The target was the tRNA-binding domain of the phenylalanine--tRNA ligase beta subunit from Nitratidesulfovibrio vulgaris. The site comprised strands, neighbouring loops and part of a helix, and the binder was an antibody Fv.

Target sequence: FDAIEPIVVGHVVSRERHPEADKLSVCKVDVGQGEPLDIVCGAPNVAAGQRVPVALVGTTMPGGMVIKKAKLRGQPSHGMICSERELGLGEDHDGIMVLPESFRIGARLV

Starting design: VH: QITLKESGPTLVKPTQTLTLTCTVSGFLVMNYWINWIRQPPGKALEWLGVILYMDDKFYNAAFMSRLTITKDNSKNQVVLTMNNMDPVDTATYYCARGGGEDDEEIFGYWGQGTLVTVSS VL: DIQMTQSPSSLSASVGDRVTITCKASQDVSDDLAWYQQKPGKAPKLLIYDASNRFTGVPDRFSGSGYGTDFTFTISSLQPEDIATYFCQQSKGDPGTFGQGTKLEIK

Predicted structure:
């Protein structure tokens, strides 16, 4: 359990509808590491300006899932924006978890 | 020794529902995207849909009204359900996993395929 | 849907020949282009991804090039075991789509 990669606070810099898939959003997410990450997100509630939990590539999620970089419909994805259930913090899986704006970008959420 | 295997072969009658199960070994379905692709006899391959590791599903628009993909992480299985089958749906059906480290929509690992025949 | 048109539809060549197959997309697919080999009664095998990268375990005689709409697949020295149908696939559009295939035979 100490081998779990960090979940960090991200800031959704931009969100656009995926050009080829209406249920997907193409996001740029600042995690405090220079250039924002490209992340493809399927959650209906993602929006620019949000603070969100981000699982970086290489992260092992509580259920054993390992986050990999991917390409979906020609759009790269370099992480995952997490829901409460994926973090083990609640039962909500219908959308991403939105954090208070006071959370510092790049901070480890643990 | 990554393997995928589709259930079948299957004979269905027009209007019936097709159910195919893809059983995998050598990897966990929770960590990869599993695709379904079919090949009608003598024709090009057709991508049907995908289920992601977060249970998001994306379907080819031509099939989305009839198509459901689900998975069972505990059994390491992915299930295709396709309603209202028609003789034109006769094909070999494959499940497939992405092959590159960052490319889940190019198919590096395929099942052997299963023939689905739709006839009266 | 993005249409993938292959040329030629079939060809015959001798062992040791250089074989070239082309694939044209109806719109820009960047480098999101793969090549597959399919032998009769078998599942496809991935050979090339991202237009030019060989998949794990694929012999050096197989290569690919191109960007945008025009792509080329090459077998530098044809071997007897290369008898198959070859397909391109684009993965930029929704849905991803496949070419109709090129049937390769050996003289």
């Amino acid at each position: 359990f100490d081998a779990i990669e960090p979940i960090v606070v991200g800031h959704v810099v931009s969100r656009e509808r995926h050009p080829e898939a209406d249920k997907l959003s193409v996001c740029k997410v600042d995690v405090g590491q220079g250039e924002p990450l490209d992340i493809v997100c399927g959650a209906p509630n993602v929006a620019a300006g949000q603070r969100v939990p981000v699982a970086l590539v290489g992260t092992t999620m509580p259920g054993g899932m390992v986050i990999k970089k991917a390409k979906l419909r020609g759009q790269p994805s370099h992480g995952m924006i997490c829901s409460e259930r994926e973090l083990g913090l609640g039962e909500d899986h219908d959308g991403i978890m939105v954090l208070p704006e006071s959370f510092r970008i790049g901070a480890r959420l643990v | 020794q990554i393997t995928l295997k589709e259930s079948g072969p299957t004979l269905v009658k027009p209007t019936q529902t097709l159910t195919l199960t893809c059983t995998v070994s050598g990897f966990l379905v929770m960590n990869y995207w599993i695709n379904w692709i079919r090949q009608p006899p003598g024709k090009a391959l057709e991508w049907l849909g995908v289920i992601l590791y977060m249970d998001d599903k994306f379907y080819n628009a031509a099939f989305m009204s009839r198509l459901t993909i689900t998975k069972d992480n505990s059994k390491n299985q992915v299930v295709l359900t396709m309603n209202n089958m028609d003789p034109v749906d006769t094909a070999t059906y494959y499940c497939a996993r992405g092959g590159g480290e960052d490319d889940e929509e190019i198919f590096g690992y395929w099942g052997q395929g299963t023939l689905v025949t739709v006839s009266s | 849907d993005i249409q993938m048109t292959q040329s030629p539809s079939s060809l015959s060549a001798s062992v040791g020949d250089r074989v070239t197959i082309t694939c044209k997309a109806s719109q820009d697919v960047s480098d999101d282009l793969a090549w597959y080999q399919q032998k009769p009664g078998k599942a496809p095998k991935l050979l090339i991804y991202d237009a030019s990268n060989r998949f794990t375990g694929v012999p050096d005689r197989f290569s690919g090039s191109g960007y945008g709409t025009d792509f080329t697949f090459t077998i530098s020295s044809l071997q007897p075991e290369d008898i198959a149908t070859y397909f391109c696939q684009q993965s930029k559009g929704d849905p991803g789509t496949f070419g109709q295939g090129t049937k390769l035979e050996i003289k």

Residues were numbered sequentially along each chain, not by an antibody scheme. All structures and binding outcomes here came from computation, and none was measured.

## Mutant 1

Heavy-chain D102L in CDR-H3 was combined with light-chain K92E in CDR-L3. The starting design could not be placed reliably on the target, so the original contacts were unknown. Predicted binding was weaker, and the start remained the working design. The mutant's placement was also uncertain, leaving no structural explanation.

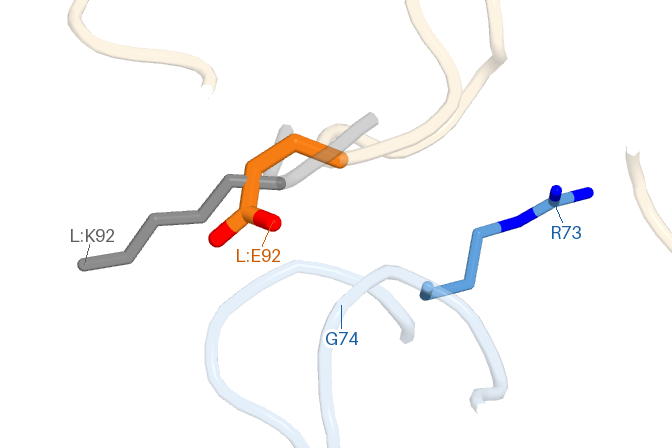
Light-chain K92E is shown with target R73 and G74, with the old side chain gray, the new one orange and target residues blue. Only one of the repeated predictions is pictured each time, with dashes for its possible hydrogen bonds; some don't hold up in repeat predictions, and the text doesn't count them.

## Mutant 2

Heavy-chain F58L/E105D shortened side chains in CDR-H2 and CDR-H3, again with no known prior contacts. Predicted affinity was higher, and this became the working design. Heavy-chain D105 lay against target L72 and R73, forming a salt bridge with R73 and a hydrogen bond to its backbone. Heavy-chain L58 only grazed target L24 and R73. The charge pairing plausibly helped, but the two edits were not separated.

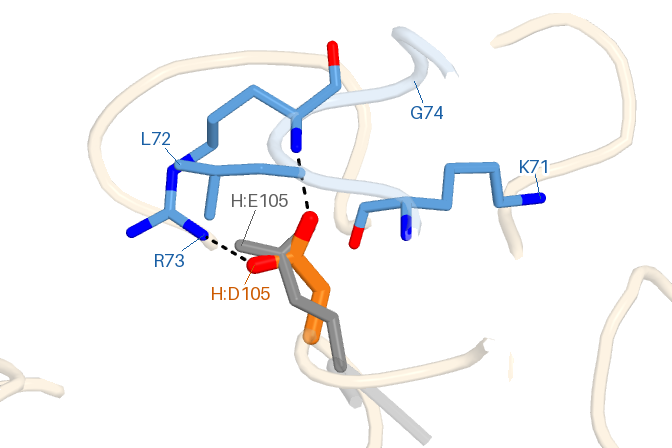
Heavy-chain E105D is shown with target K71, L72, R73 and G74.

## Mutant 3

Heavy-chain E104T replaced a CDR-H3 glutamate that brushed target A70 and K71. Predicted binding was improved, and the edit was kept. The threonine itself scarcely reached target K71, but heavy-chain W33 now packed against that lysine, and heavy-chain N31 and Y53 gained hydrogen bonds to target K68. Heavy-chain D102 lost a backbone hydrogen bond, and D103 a salt bridge, with target K71. The benefit therefore seemed indirect, arising from how the surrounding loops settled.

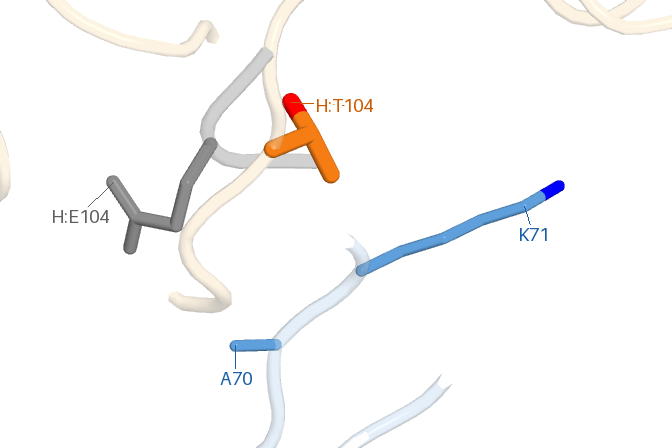
Heavy-chain E104T is shown with target A70 and K71.

## Mutant 4

Heavy-chain Y32Q removed a CDR-H1 ring that rested on target K68. Predicted binding was essentially unchanged, and the edit was not kept. Glutamine made little contact with target K68, and heavy-chain Y53 lost its hydrogen bond there, while heavy-chain D103 gained packing with target A70. The lost contacts were apparently minor or offset.

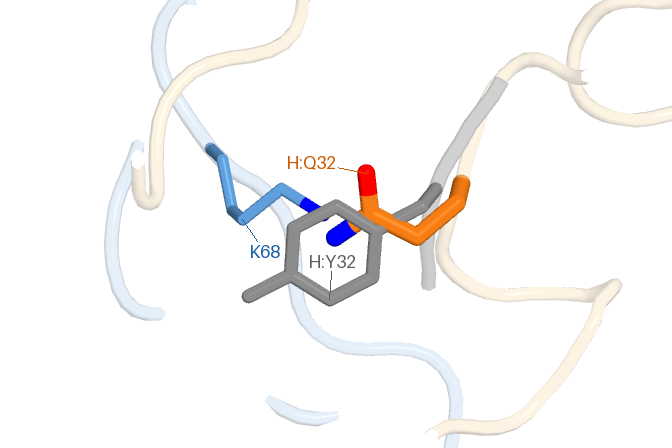
Heavy-chain Y32Q is shown with target K68.

## Mutant 5

Heavy-chain M54N was paired with light-chain K92G. The CDR-H2 methionine had packed against target M65 and E86, while the lysine skimmed target E20, R73 and G74. Predicted affinity was about the same, and the working design stood. Heavy-chain N54 contacted target M65 and M80 and hydrogen-bonded to E86 and, through its own backbone, to R85 and H93. Light-chain G92 stayed peripheral. The new bonds may only have repaid the cost of stripping water from polar groups.

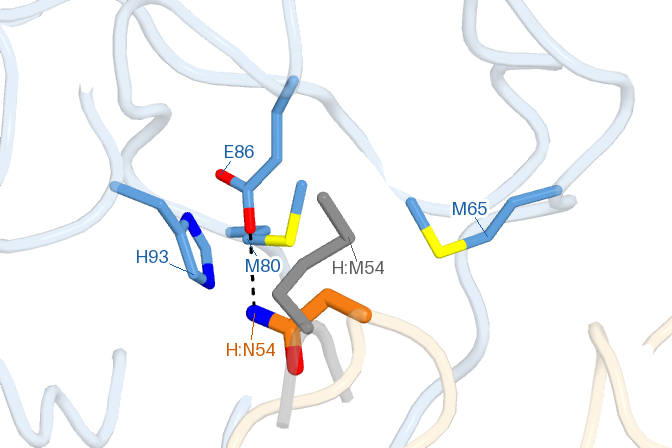
Heavy-chain M54N is shown with target M65, M80, E86 and H93.

## Mutant 6

Heavy-chain M54W/E101W replaced the same methionine and a CDR-H3 glutamate at the edge of target K68. Predicted binding was reduced, and both edits were dropped. Heavy-chain W54 met target M80 instead of M65 and E86, and heavy-chain W101 hardly engaged target K68 and K69. Heavy-chain Y53 again lost its bond to target K68. Either tryptophan may have been too bulky to fit closely.

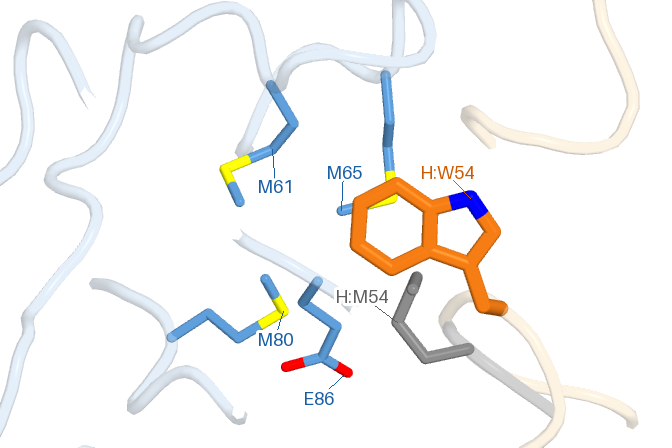
Heavy-chain M54W is shown with target M61, M65, M80 and E86.

## Mutant 7

Heavy-chain D105E restored the starting residue where aspartate engaged target L72 and R73. Predicted binding was effectively unchanged, and aspartate was retained. Glutamate made the same contacts, although light-chain G93 lost a backbone hydrogen bond to target R73. Either acid seemed to serve, which suggested that heavy-chain F58L had contributed to the gain in mutant 2.

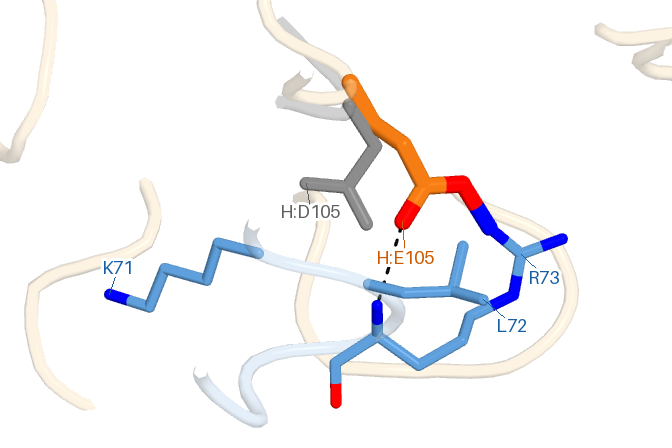
Heavy-chain D105E is shown with target K71, L72 and R73.

## Mutant 8

Heavy-chain D103R accompanied light-chain K92N at the rim of the site. The CDR-H3 aspartate had formed a salt bridge with target K68 and backbone hydrogen bonds with K69 and K71. Predicted affinity was lower, and neither edit was kept. Arginine lost those bonds and placed a positive charge beside target K71, while heavy-chain N31, W33 and Y53 also lost lysine contacts. Light-chain N92 remained marginal, so repulsion was the likelier cause, though it was not isolated.

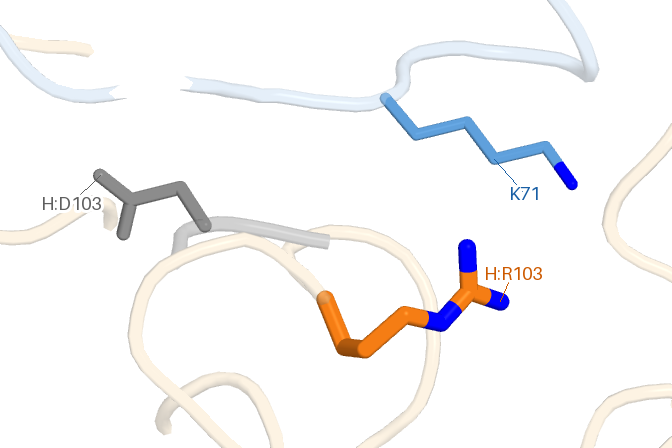
Heavy-chain D103R is shown with target K71, with the old binder laid onto the new pose.

## Mutant 9

Heavy-chain N31W/T104V replaced a CDR-H1 asparagine hydrogen-bonded to target V66 and K68, and the threonine near target K71. Predicted binding was weaker, and the working design was retained. The binder shifted, with heavy-chain W31 against target M61, P62, M65 and E86, and heavy-chain V104 engaging target K71 and L72. Heavy-chain M30, Y32 and W33 lost packing with target M65, K68 and A70, respectively. The new contacts apparently did not compensate for displacing CDR-H1.

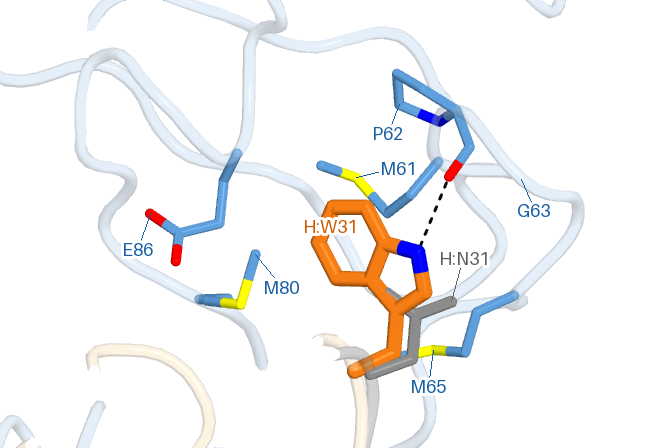
Heavy-chain N31W is shown with target M61, P62, M65 and E86, with the old binder laid onto the new pose.

## Mutant 10

Heavy-chain W33E was combined with light-chain D94Y. The CDR-H1 tryptophan had covered target A70, K71 and L72, while the CDR-L3 aspartate contacted target E20 and formed a salt bridge with R73. Predicted affinity was far lower, and the mutant was discarded. No dependable binding geometry remained. Losing the broad aromatic surface, the charge pair or both could have been responsible.

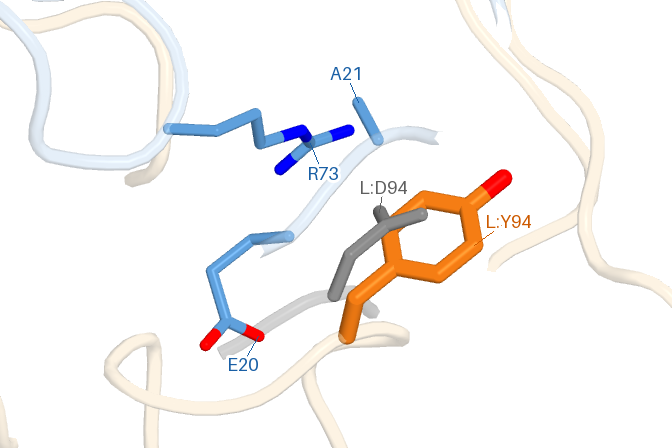
Light-chain D94Y is shown with target E20, A21 and R73.

## Mutant 11

Light-chain G96I added a side chain where a CDR-L3 glycine only just reached target R73. The edit was expected to enhance affinity and entered the working design. Isoleucine packed against the arginine, probably filling space along its aliphatic stem. Light-chain Q27 and D94 gained hydrogen bonds with target E20. These gains seemed to outweigh the loss of heavy-chain Y32 and Y53 contacts with target K68 and of the light-chain G93 bond to target R73.

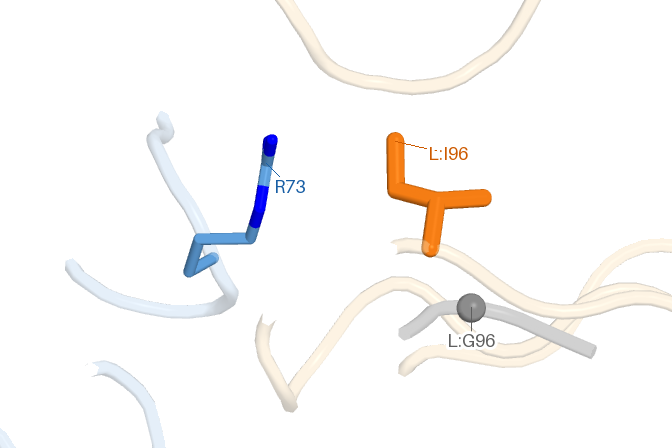
Light-chain G96I is shown with target R73.

## Mutant 12

Light-chain I96D exchanged the isoleucine lying against target R73 for an acid. Predicted binding was reduced, so isoleucine stayed. Aspartate formed a salt bridge with the arginine, but heavy-chain L58 and D105 lost packing with target L72. Because heavy-chain D105 and light-chain D94 already paired with that arginine, nonpolar contact was probably worth more than further charge.

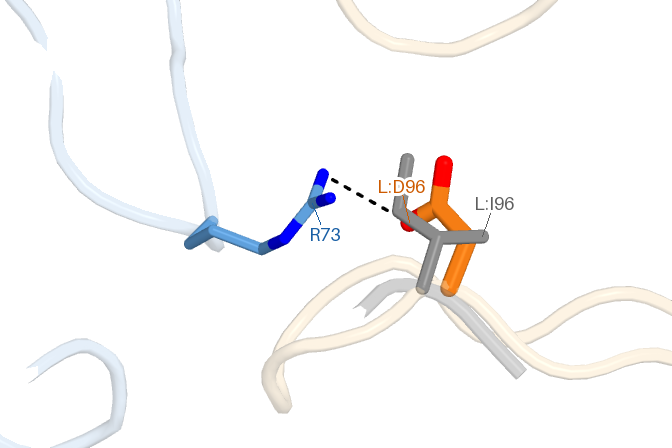
Light-chain I96D is shown with target R73.

## Mutant 13

Light-chain K92D reversed the charge of a lysine that now rested against target E20. Predicted affinity was similar, and lysine was retained. Aspartate sat near the like-charged target E20 without evident penalty, perhaps because water screened this edge of the interface.

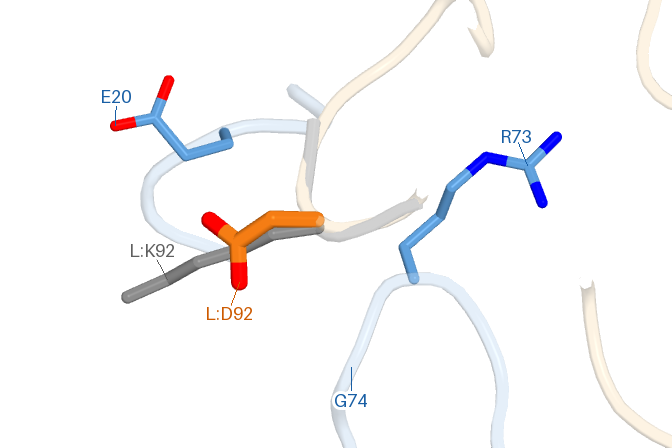
Light-chain K92D is shown with target E20, R73 and G74.

## Mutant 14

Heavy-chain D105N was paired with light-chain S91G. The aspartate had held target L72 and R73, whereas the CDR-L3 serine lightly touched target R73 and G74. Predicted binding was much weaker, and both edits were dropped. Heavy-chain N105 made only a hydrogen bond to target R73, and light-chain G91 remained marginal. Heavy-chain L58 also lost its packing with target L72, and light-chain Q27 its bond to target E20. The missing salt bridge was the likeliest cause, although glycine could have loosened CDR-L3.

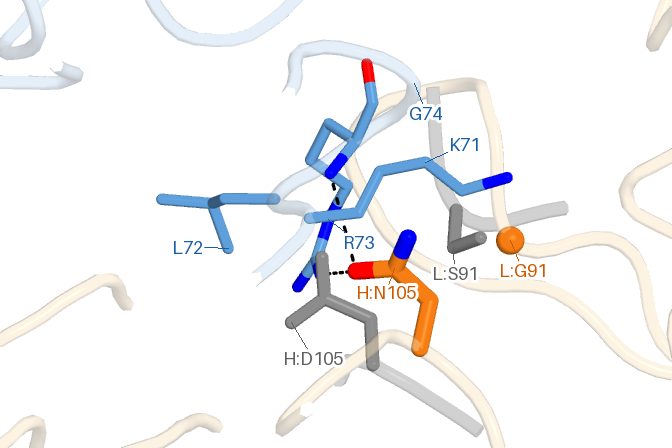
Heavy-chain D105N and light-chain S91G are shown with target K71, L72, R73 and G74.

## Mutant 15

Heavy-chain M54F/D103N altered the methionine against target M65 and E86 and the aspartate paired with target K68. Predicted binding was stronger, and both edits were kept. Heavy-chain F54 spanned target M61, M65, M80 and E86. Heavy-chain N103 gave up the salt bridge but preserved the backbone bonds with target K69 and K71. Heavy-chain N31, Y32 and Y53 gained packing along target V66 to K68. A phenyl ring plausibly suited the flexible methionines better than the larger tryptophan had, but neither edit was tested alone.

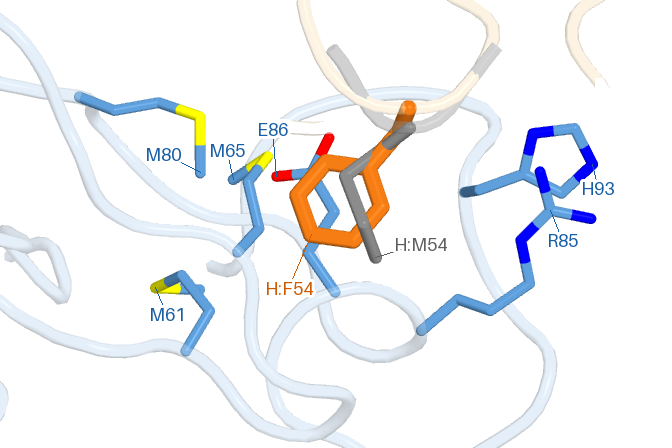
Heavy-chain M54F is shown with target M61, M65, M80, R85, E86 and H93.

## Final design and target preferences

Mutant 15 was the best design, with far higher predicted affinity than the start and a confidently modelled interface. It carried heavy-chain M54F/F58L/D103N/E104T/E105D and light-chain G96I.

Final design: VH: QITLKESGPTLVKPTQTLTLTCTVSGFLVMNYWINWIRQPPGKALEWLGVILYFDDKLYNAAFMSRLTITKDNSKNQVVLTMNNMDPVDTATYYCARGGGEDNTDIFGYWGQGTLVTVSS VL: DIQMTQSPSSLSASVGDRVTITCKASQDVSDDLAWYQQKPGKAPKLLIYDASNRFTGVPDRFSGSGYGTDFTFTISSLQPEDIATYFCQQSKGDPITFGQGTKLEIK

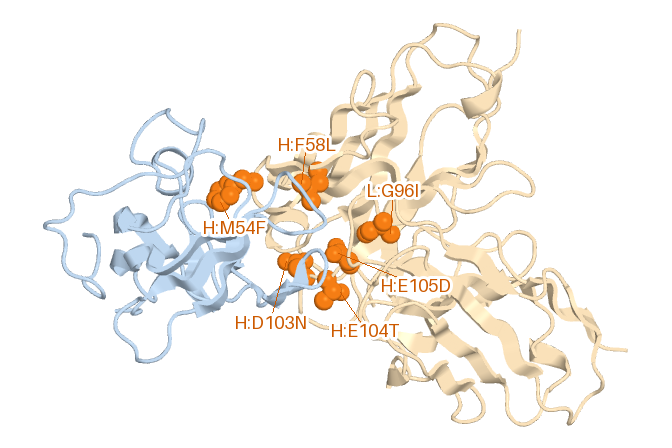
The final complex is shown with the target pale blue, the binder pale orange and side chains differing from the start as orange spheres.

The predictions favored surrounding target R73 with acids at heavy-chain 105 and light-chain 94 and a nonpolar side chain at light-chain 96. Along target K68 to L72, they favored aromatic packing from heavy-chain W33 and backbone pairing from aspartate or asparagine at heavy-chain 103, supported by heavy-chain L58 and T104. Light-chain D32 and D50 balanced the charge of target K71. The best design covered target M61, M65 and M80 with phenylalanine at heavy-chain 54, while heavy-chain 32 and light-chain 92 tolerated some substitution.

The predictions disfavored an extra acid at light-chain 96. On the less certain evidence of paired edits, they also disfavored removing the acid at heavy-chain 105 or light-chain 94, replacing heavy-chain W33 with an acid, placing positive charge beside target K71, and introducing tryptophan at heavy-chain 31, 54 or 101.